Q: What is the target, and where does the binder sit?

A: It is a FAS1-like dehydratase domain-containing protein from Actinomycetes, possibly just one domain of it. The site combines an exposed strand edge with neighboring helices and loops. An 85-residue minibinder pairs its second strand with that edge and lays its first helix alongside.

Q: Here is the target: MIGDRRPARLLVERGKVAEFRAAVGLPDRPDVQVAPPTFPAAIEVFGPAVASILSDRGINLGSVLHGTEEISYPAGPLRVGDELTGEVVLTDVEERTGRSGPLRIATFAIDLSRPDGTTAVTVRRSLVIVG

And here is the starting binder: MNFLVALLLIIVISYISELKEEDKEKIIKKVKELFKKEFGKEIELEVEPDKVRFKSGYIEISKEGISKLLRIFRYFYKIFKRLLR

The predicted pose of the binder on its target:
């Protein structure tokens, strides 16, 4: 499980940024050039890479809860037109005993880079697997 | 199911990121206060120019939990509409 990885891509399309802004209720800004800082989380909440890693390990996705999300922008905000690539990596699985029985906490690292190799966004996400 | 908590926090952080700095601290504090009041748990919520962070684990969602989330959402929706205009 630890070390499992999948390719990841994020294309910051003007239409998708506009759709995301509308979905969360932000003001309409037709000339927007910068994605909201939560944009990667919304795209990757249902991201096939994380789901694929968990599914391949026989984990019922209905038993998975969101834990923490940390999104960092070492090169500034994402801009419309950014084409980002990288990997989703399962970096840690911690076993715990919760009030309702055993739990596992899976930590994922997602680092996405521009074509020139610059790291544009890093995501550190934990999920709680119940049972 | 705490997925709804994560979605609410994504929405709230999206609004907070568009606010003036002086309003951000006040709103973050109020979000934490309301979650503490409604669920008895302190959430983590950080909104920085180069980083956003939130913690939605530990909040168990019951039928009553859903109505509490909607109450929190309705409260902030009014505030955000005022502050972003």
């Amino acid at each position: 499980m630890i070390g499992d990885r999948r390719p990841a891509r994020l294309l910051v399309e003007r239409g998708k940024v506009a759709e995301f802004r509308a979905a969360v209720g932000l003001p309409d800004r037709p000339d927007v050039q910068v994605a909201p800082p939560t944009f990667p989380a919304a795209i990757e909440v249902f991201g096939p890479a994380v789901a694929s890693i968990l599914s391949d390990r026989g984990i019922n996705l209905g038993s998975v809860l969101h834990g923490t999300e940390e999104i960092s922008y070492p090169a500034g905000p994402l801009r419309v037109g950014d084409e980002l690539t990288g990997e989703v990596v399962l970096t840690d699985v911690e076993e715990r005993t919760g009030r309702s029985g055993p739990l596992r906490i899976a930590t994922f690292a997602i680092d996405l880079s521009r074509p020139d190799g610059t790291t544009a966004v890093t995501v550190r996400r934990s999920l709680v697997i119940v049972g | 199911m705490n997925f709804l908590v994560a979605l609410l926090l994504i929405i709230v952080i999206s609004y907070i990121s568009e606010l003036k700095e002086e309003d951000k601290e006040k709103i973050i504090k109020k979000v934490k206060e309301l979650f503490k009041k409604e669920f008895g748990k302190e959430i983590e919520l950080e909104v920085e120019p180069d980083k956003v962070r939130f913690k939605s684990g530990y909040i168990e969602i019951s039928k009553e939990g859903i109505s509490k989330l909607l109450r929190i959402f309705r409260y902030f929706y009014k505030i955000f509409k005022r502050l972003l205009r």

How are mutants judged?

A: Structures and outcomes alike are computed rather than measured, with each effect drawn from a comparison of predicted interfaces. Every mutant is built from and compared with the reference, the best design so far.

Q: What does Ser56Thr do in the binder?

A: It is expected to help, and becomes the reference. This loop residue keeps its backbone pairing with target Gly67. Threonine trades a hydrogen bond to the target's His66 side chain for packing against it, and adds one to the Gly67 backbone. Its extra methyl group may improve the fit.

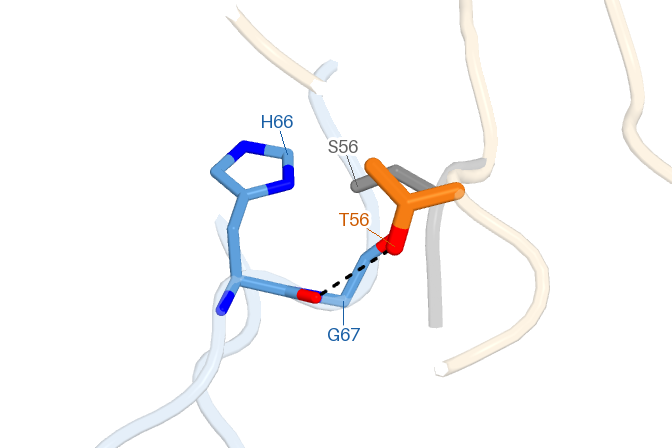
Ser56Thr beside target His66 and Gly67, with the old side chain gray, the new one orange and target residues blue. The close-ups each come from a single predicted structure, whose polar contacts are dashed; the text follows the consensus of the predictions, so the two can differ.

Q: And Asp50Asn?

A: It scores level with the reference and is not kept. Both loop residues form a backbone hydrogen bond with target Tyr73. Asparagine also rests against that tyrosine, to no evident benefit.

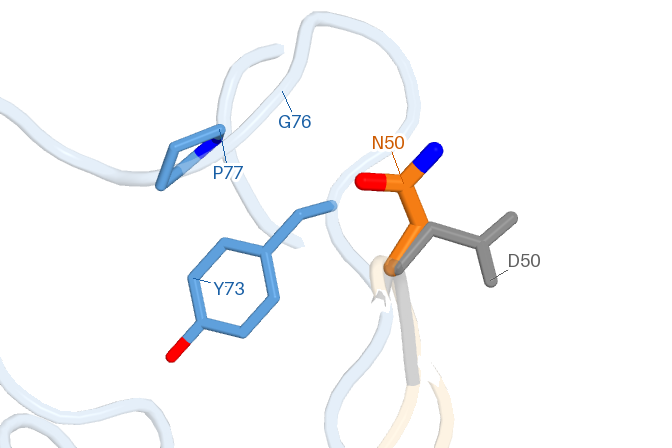
Asp50Asn near target Tyr73, Gly76 and Pro77.

Q: What about Phe54Val with Leu84Phe?

A: That mutant comes out far behind in the prediction. On the binder's strand, valine keeps the backbone bond to target Glu69 but loses the ring's packing against His66 and Glu69. Position 84 meets target Pro27 either way, so the missing ring is the likelier cause.

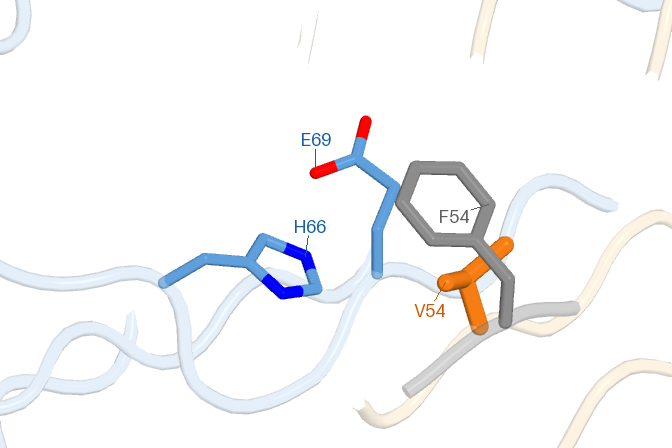
Phe54Val beside target His66 and Glu69.

Q: Ile11Ala with Lys55Met?

A: The prediction is essentially unchanged, and neither is kept. Helix position 11 still touches target Val24, and strand position 55 still lies against target Thr68.

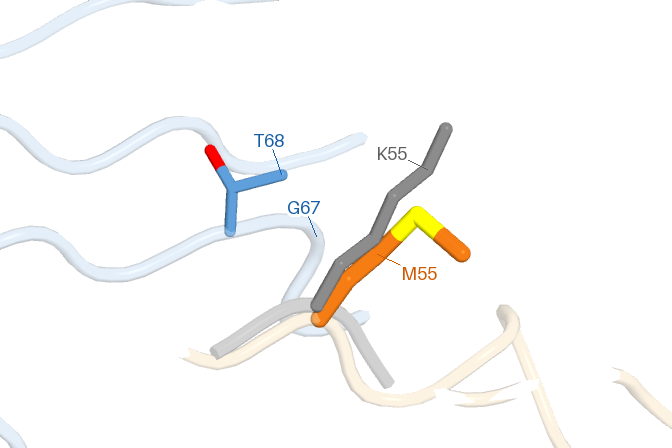
Lys55Met near target Gly67 and Thr68.

Q: How do Arg53Tyr and Tyr58Ala fare?

A: They come out ahead, and both join the reference. Tyr53 gives up a salt bridge to target Glu70 but lies across both Thr68 and Glu70. In the loop, Ala58 keeps target Val128 and touches Leu65 instead of Gly67. Binder Met1 also gains contact with target Leu61 and Val64. Neither substitution can take the credit alone.

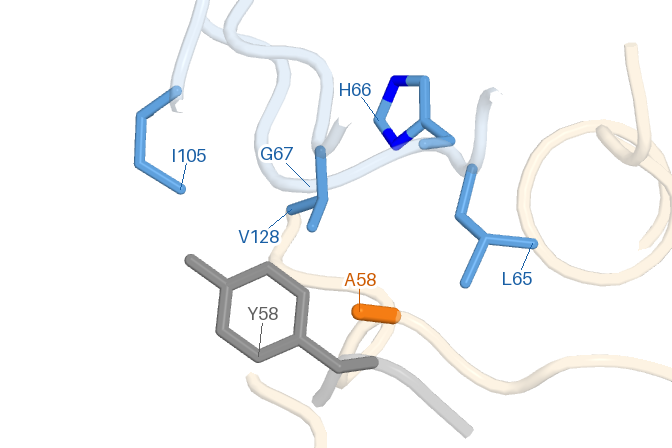
Tyr58Ala among target Leu65, Gly67 and Val128.

Q: Met1Lys, Asn2Asp, Ile13Met and Phe54Tyr together?

A: They score below the reference. Lys1 loses methionine's contacts with target Ala51, Leu61 and Val64, a nonpolar patch that probably suits a charge poorly. Met13 only grazes target Thr38, and Asp2 loses a backbone bond to target Val64. Tyr54 preserves phenylalanine's contacts.

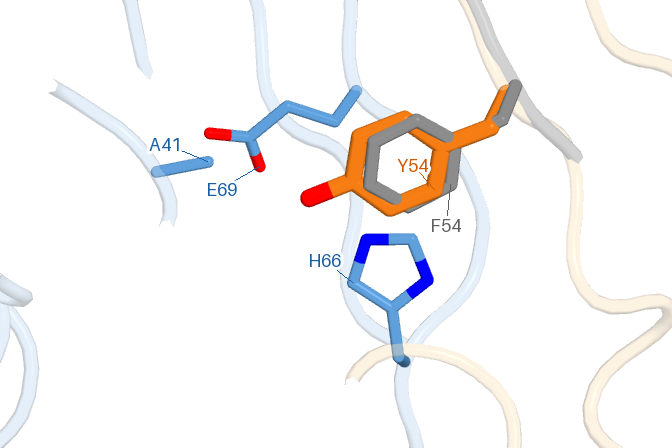
Phe54Tyr with target Ala41, His66 and Glu69.

Q: What of Phe3Gln, Ile11Tyr, Tyr53His and Lys55His?

A: This set is expected to hurt badly. Position 3 leaves target Val45, His66 and Leu127 for Phe46, while His53 hardly reaches the strand that tyrosine covered. Positions 11 and 55 keep their partners, so lost packing at 3 and 53 is a plausible cause.

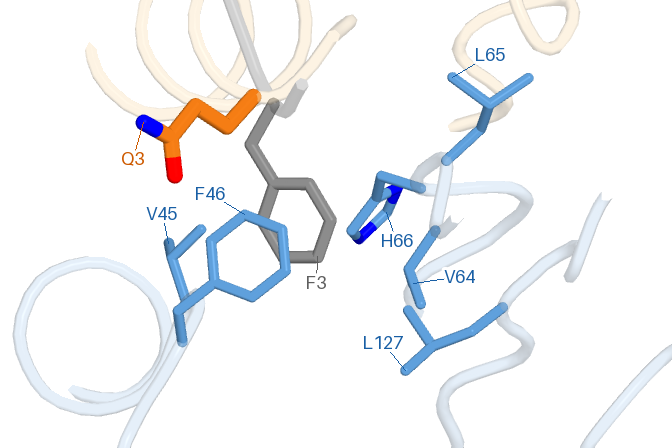
Phe3Gln near target Val45, Phe46, His66 and Leu127.

Q: And Phe3Met, Ile10Phe, Ser17Pro and Glu60His?

A: The mutant scores far below the reference. Met3 retains only target His66, and Phe10 exchanges target Ala42 for Glu69. Positions 17 and 60 keep their contacts, though proline may strain the helix. These effects cannot be separated.

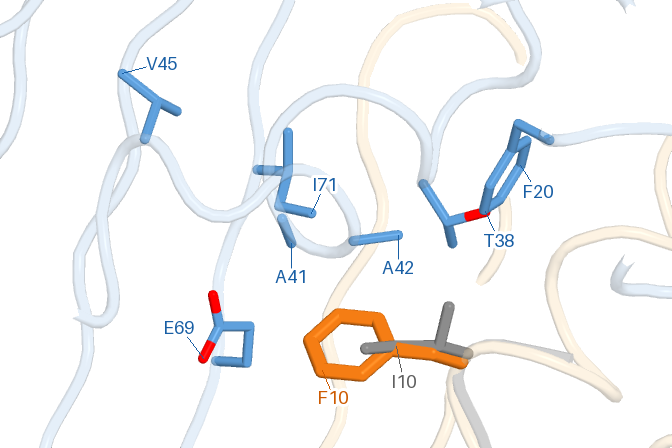
Ile10Phe among target Thr38, Ala41, Ala42 and Glu69.

Q: Ile11Met with Tyr53Ser?

A: The pair comes out behind. Met11 still meets target Val24, but Ser53 keeps only target Glu70, perhaps being too short to reach across to Thr68.

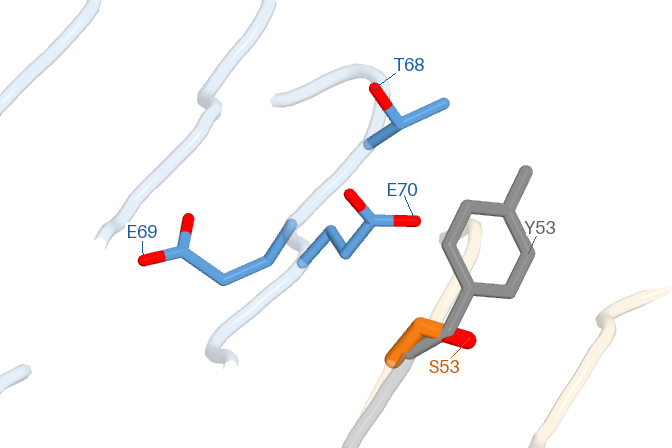
Tyr53Ser beside target Thr68, Glu69 and Glu70.

Q: What happens with Tyr53Arg and Phe54Trp?

A: They are expected to hurt. Tryptophan adds contact with target Ile71, but arginine loses target Thr68, and binder Met1 lets go of target Leu61 and Val64. The larger ring apparently does not make up for those losses.

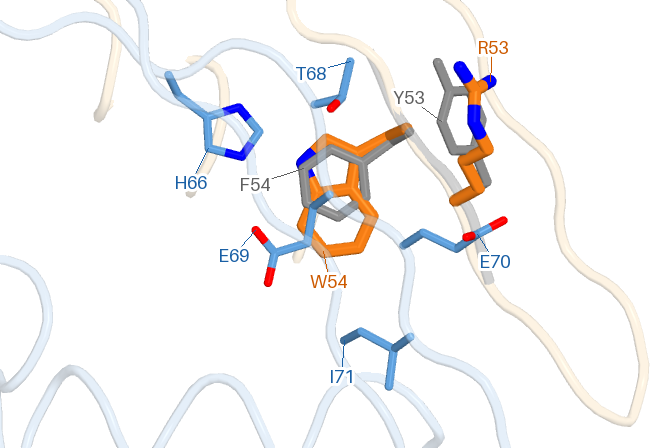
Phe54Trp and Tyr53Arg with target His66, Thr68, Glu69, Glu70 and Ile71.

Q: Phe54Leu with Glu60Met?

A: This falls far behind in the prediction. Leucine reaches target His66 but no longer lies against Glu69, and binder Met1 loses its hold. Position 60 touches target Leu65 as before, which points tentatively to the loss of the ring.

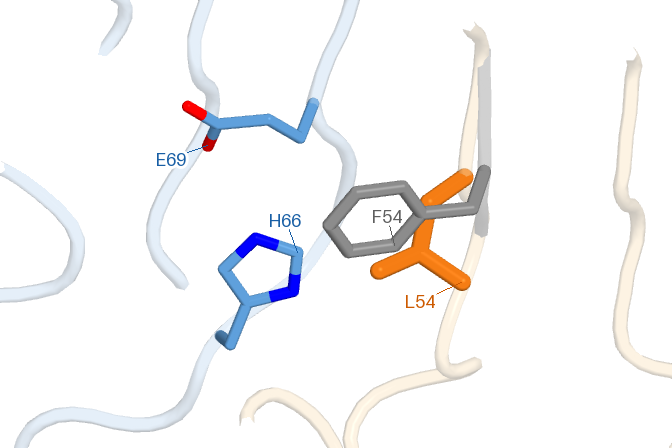
Phe54Leu beside target His66 and Glu69.

Q: Does Leu7Ile matter?

A: It makes no appreciable predicted difference, so the reference stands. Either nonpolar side chain on the helix sits against target Phe46.

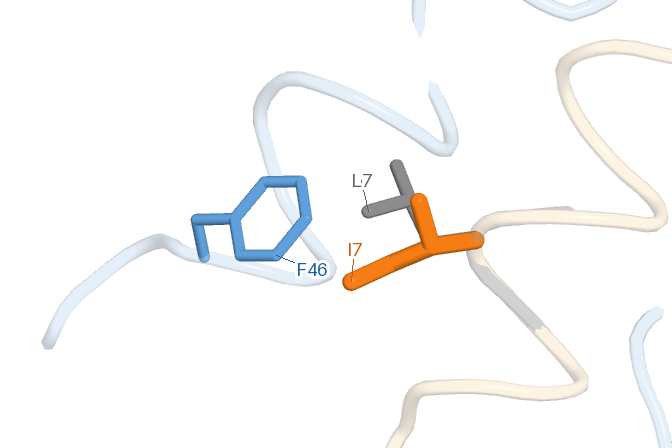
Leu7Ile next to target Phe46.

Q: And Ser67Lys?

A: It scores about the same and is left out. This position on the binder's third helix makes no lasting target contact with either side chain.

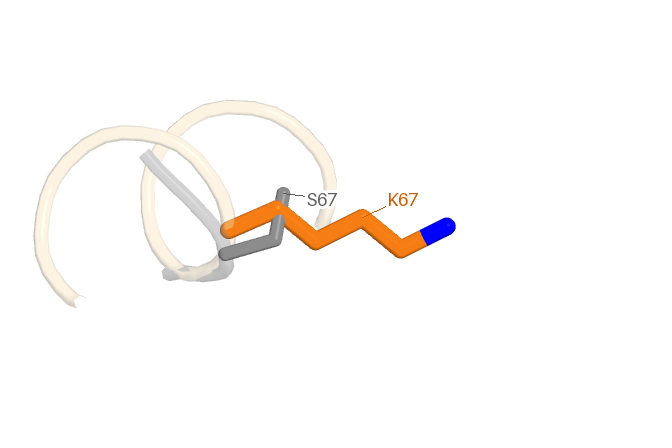
Ser67Lys, with no target residue near enough to draw.

Q: How about Tyr15Val with Phe54Tyr?

A: They come out even with the reference, which stays. Val15 loses hydrogen bonds to the backbone of target Val24 and Gly25, along with most of its packing, suggesting that those contacts are dispensable. Tyr54 still covers target His66 and Glu69, as a similar flat ring might be expected to.

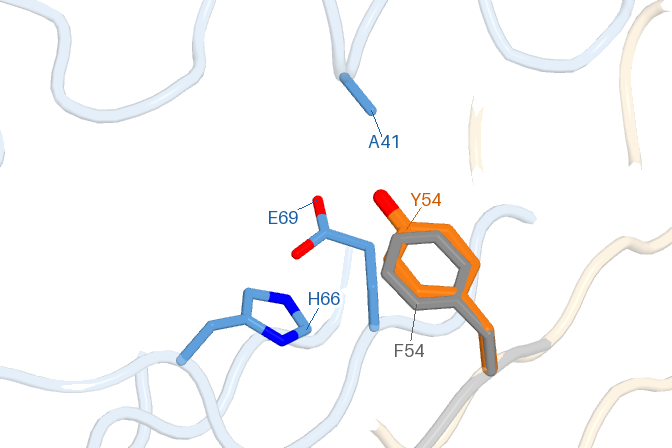
Phe54Tyr near target Ala41, His66 and Glu69.

Q: What does Phe54Ile do?

A: It scores far below the reference. The backbone bond to target Glu69 survives, but packing against His66 and Glu69 disappears, as do binder Met1's contacts with target Leu61 and Val64. Here position 54 is isolated: a nonpolar side chain is apparently not enough without the ring's shape and reach.

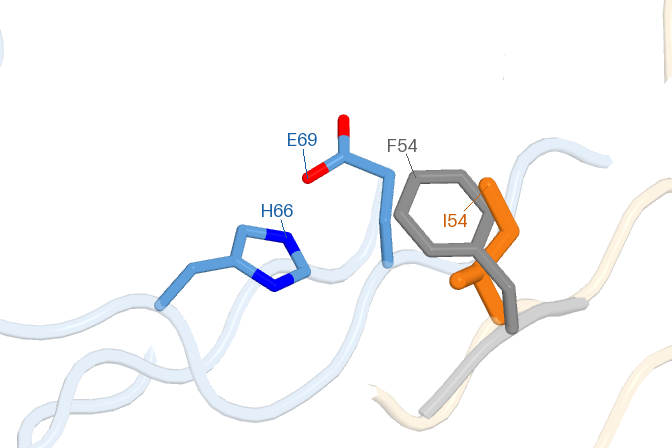
Phe54Ile beside target His66 and Glu69.

Q: Ala58Glu?

A: It is expected to hurt. Alanine nestles against target Leu65 and Val128, whereas glutamate finds no stable partner. A charged group probably fits poorly beside those nonpolar side chains.

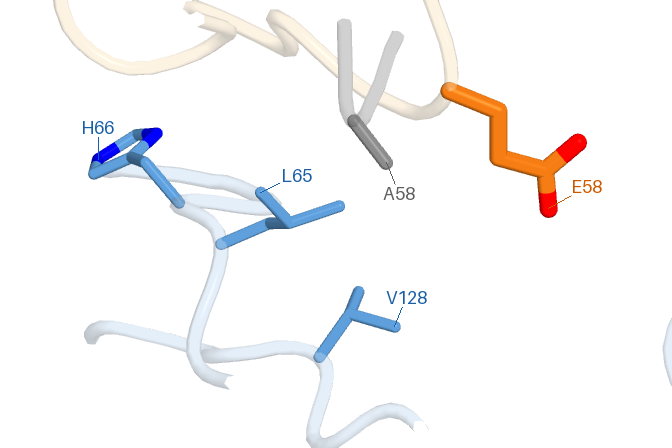
Ala58Glu near target Leu65, His66 and Val128.

Q: What about Phe3Ser, Ala6Val, Ile10Leu and Phe54Met?

A: Together they come out behind. Ser3 loses the ring's contacts, and Leu10 no longer reaches target Ala42. Val6 still meets target His66, and Met54 keeps both of phenylalanine's partners. That may be why the drop is milder than in mutants with valine, leucine or isoleucine at 54.

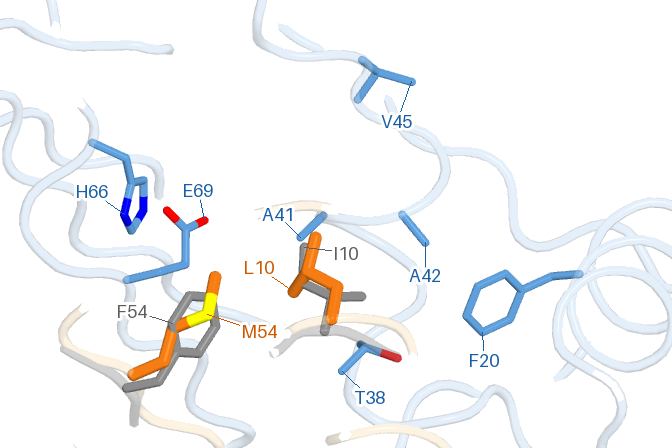
Phe54Met and Ile10Leu with target Thr38, Ala41, Ala42, His66 and Glu69.

Q: And Ile13Val, Tyr15Leu, Asp50Asn and Lys51Arg?

A: This mutant scores above the reference and replaces it. Val13 stays on target Thr38, Arg51 preserves the salt bridge to target Glu70, and Asn50 adds packing against target Tyr73. Leu15 keeps only target Leu26. Elsewhere, binder Phe3 gains target Val64 and Leu65, and the backbone of binder Ile10 bonds to target Thr38. Asp50Asn alone was neutral earlier, so the gain may come from a small resettling of the interface.

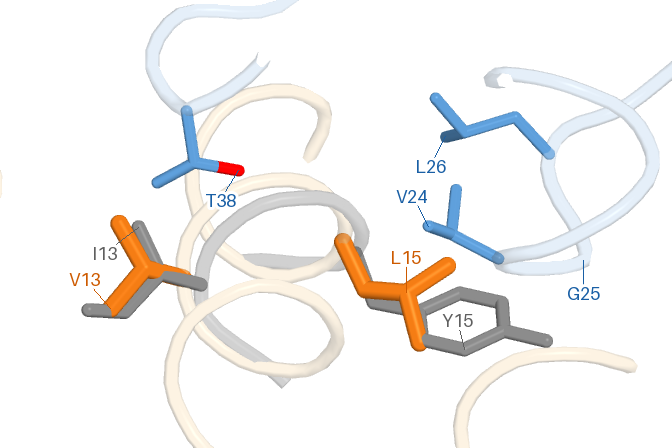
Tyr15Leu and Ile13Val with target Val24, Gly25, Leu26 and Thr38.

Q: Which design is best overall?

A: That last mutant, which scores far above the start and has a confidently predicted interface. It carries Ile13Val, Tyr15Leu, Asp50Asn, Lys51Arg, Arg53Tyr, Ser56Thr and Tyr58Ala.

Its sequence is: MNFLVALLLIIVVSLISELKEEDKEKIIKKVKELFKKEFGKEIELEVEPNRVYFKTGAIEISKEGISKLLRIFRYFYKIFKRLLR

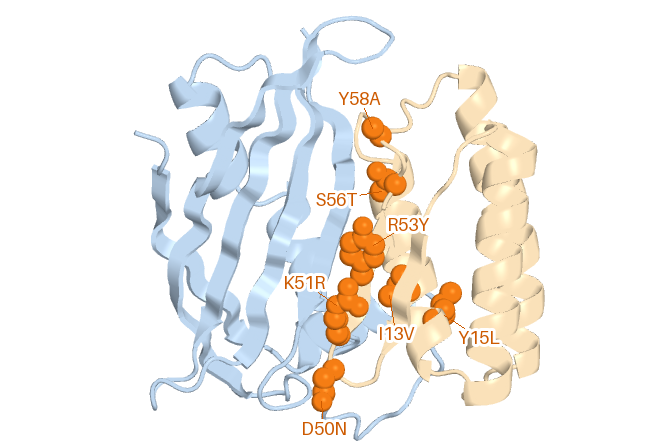
The final complex, with the target pale blue, the binder pale orange and side chains that differ from the start as orange spheres.

Q: So what does this target want from a binder?

A: The predictions favor backbone pairing from binder positions 50, 52, 54 and 56 to the target's edge between Gly67 and Tyr73. Along it, they favor phenylalanine at 54, with tyrosine apparently tolerated, and threonine at 56. Tyrosine at 53 and a small nonpolar residue at 58 do well together.

Less directly, they support a ring at binder position 3 and isoleucine at 10 for nonpolar packing. On the helix, Ser14 bonds to target Thr38 and Glu18 pairs with target Arg21, though neither is varied. Binder positions 7, 11, 15, 55 and 67 appear more forgiving.

The predictions disfavor branched aliphatic side chains at 54, glutamate at 58, and combinations that strip packing from positions 1, 3 or 53.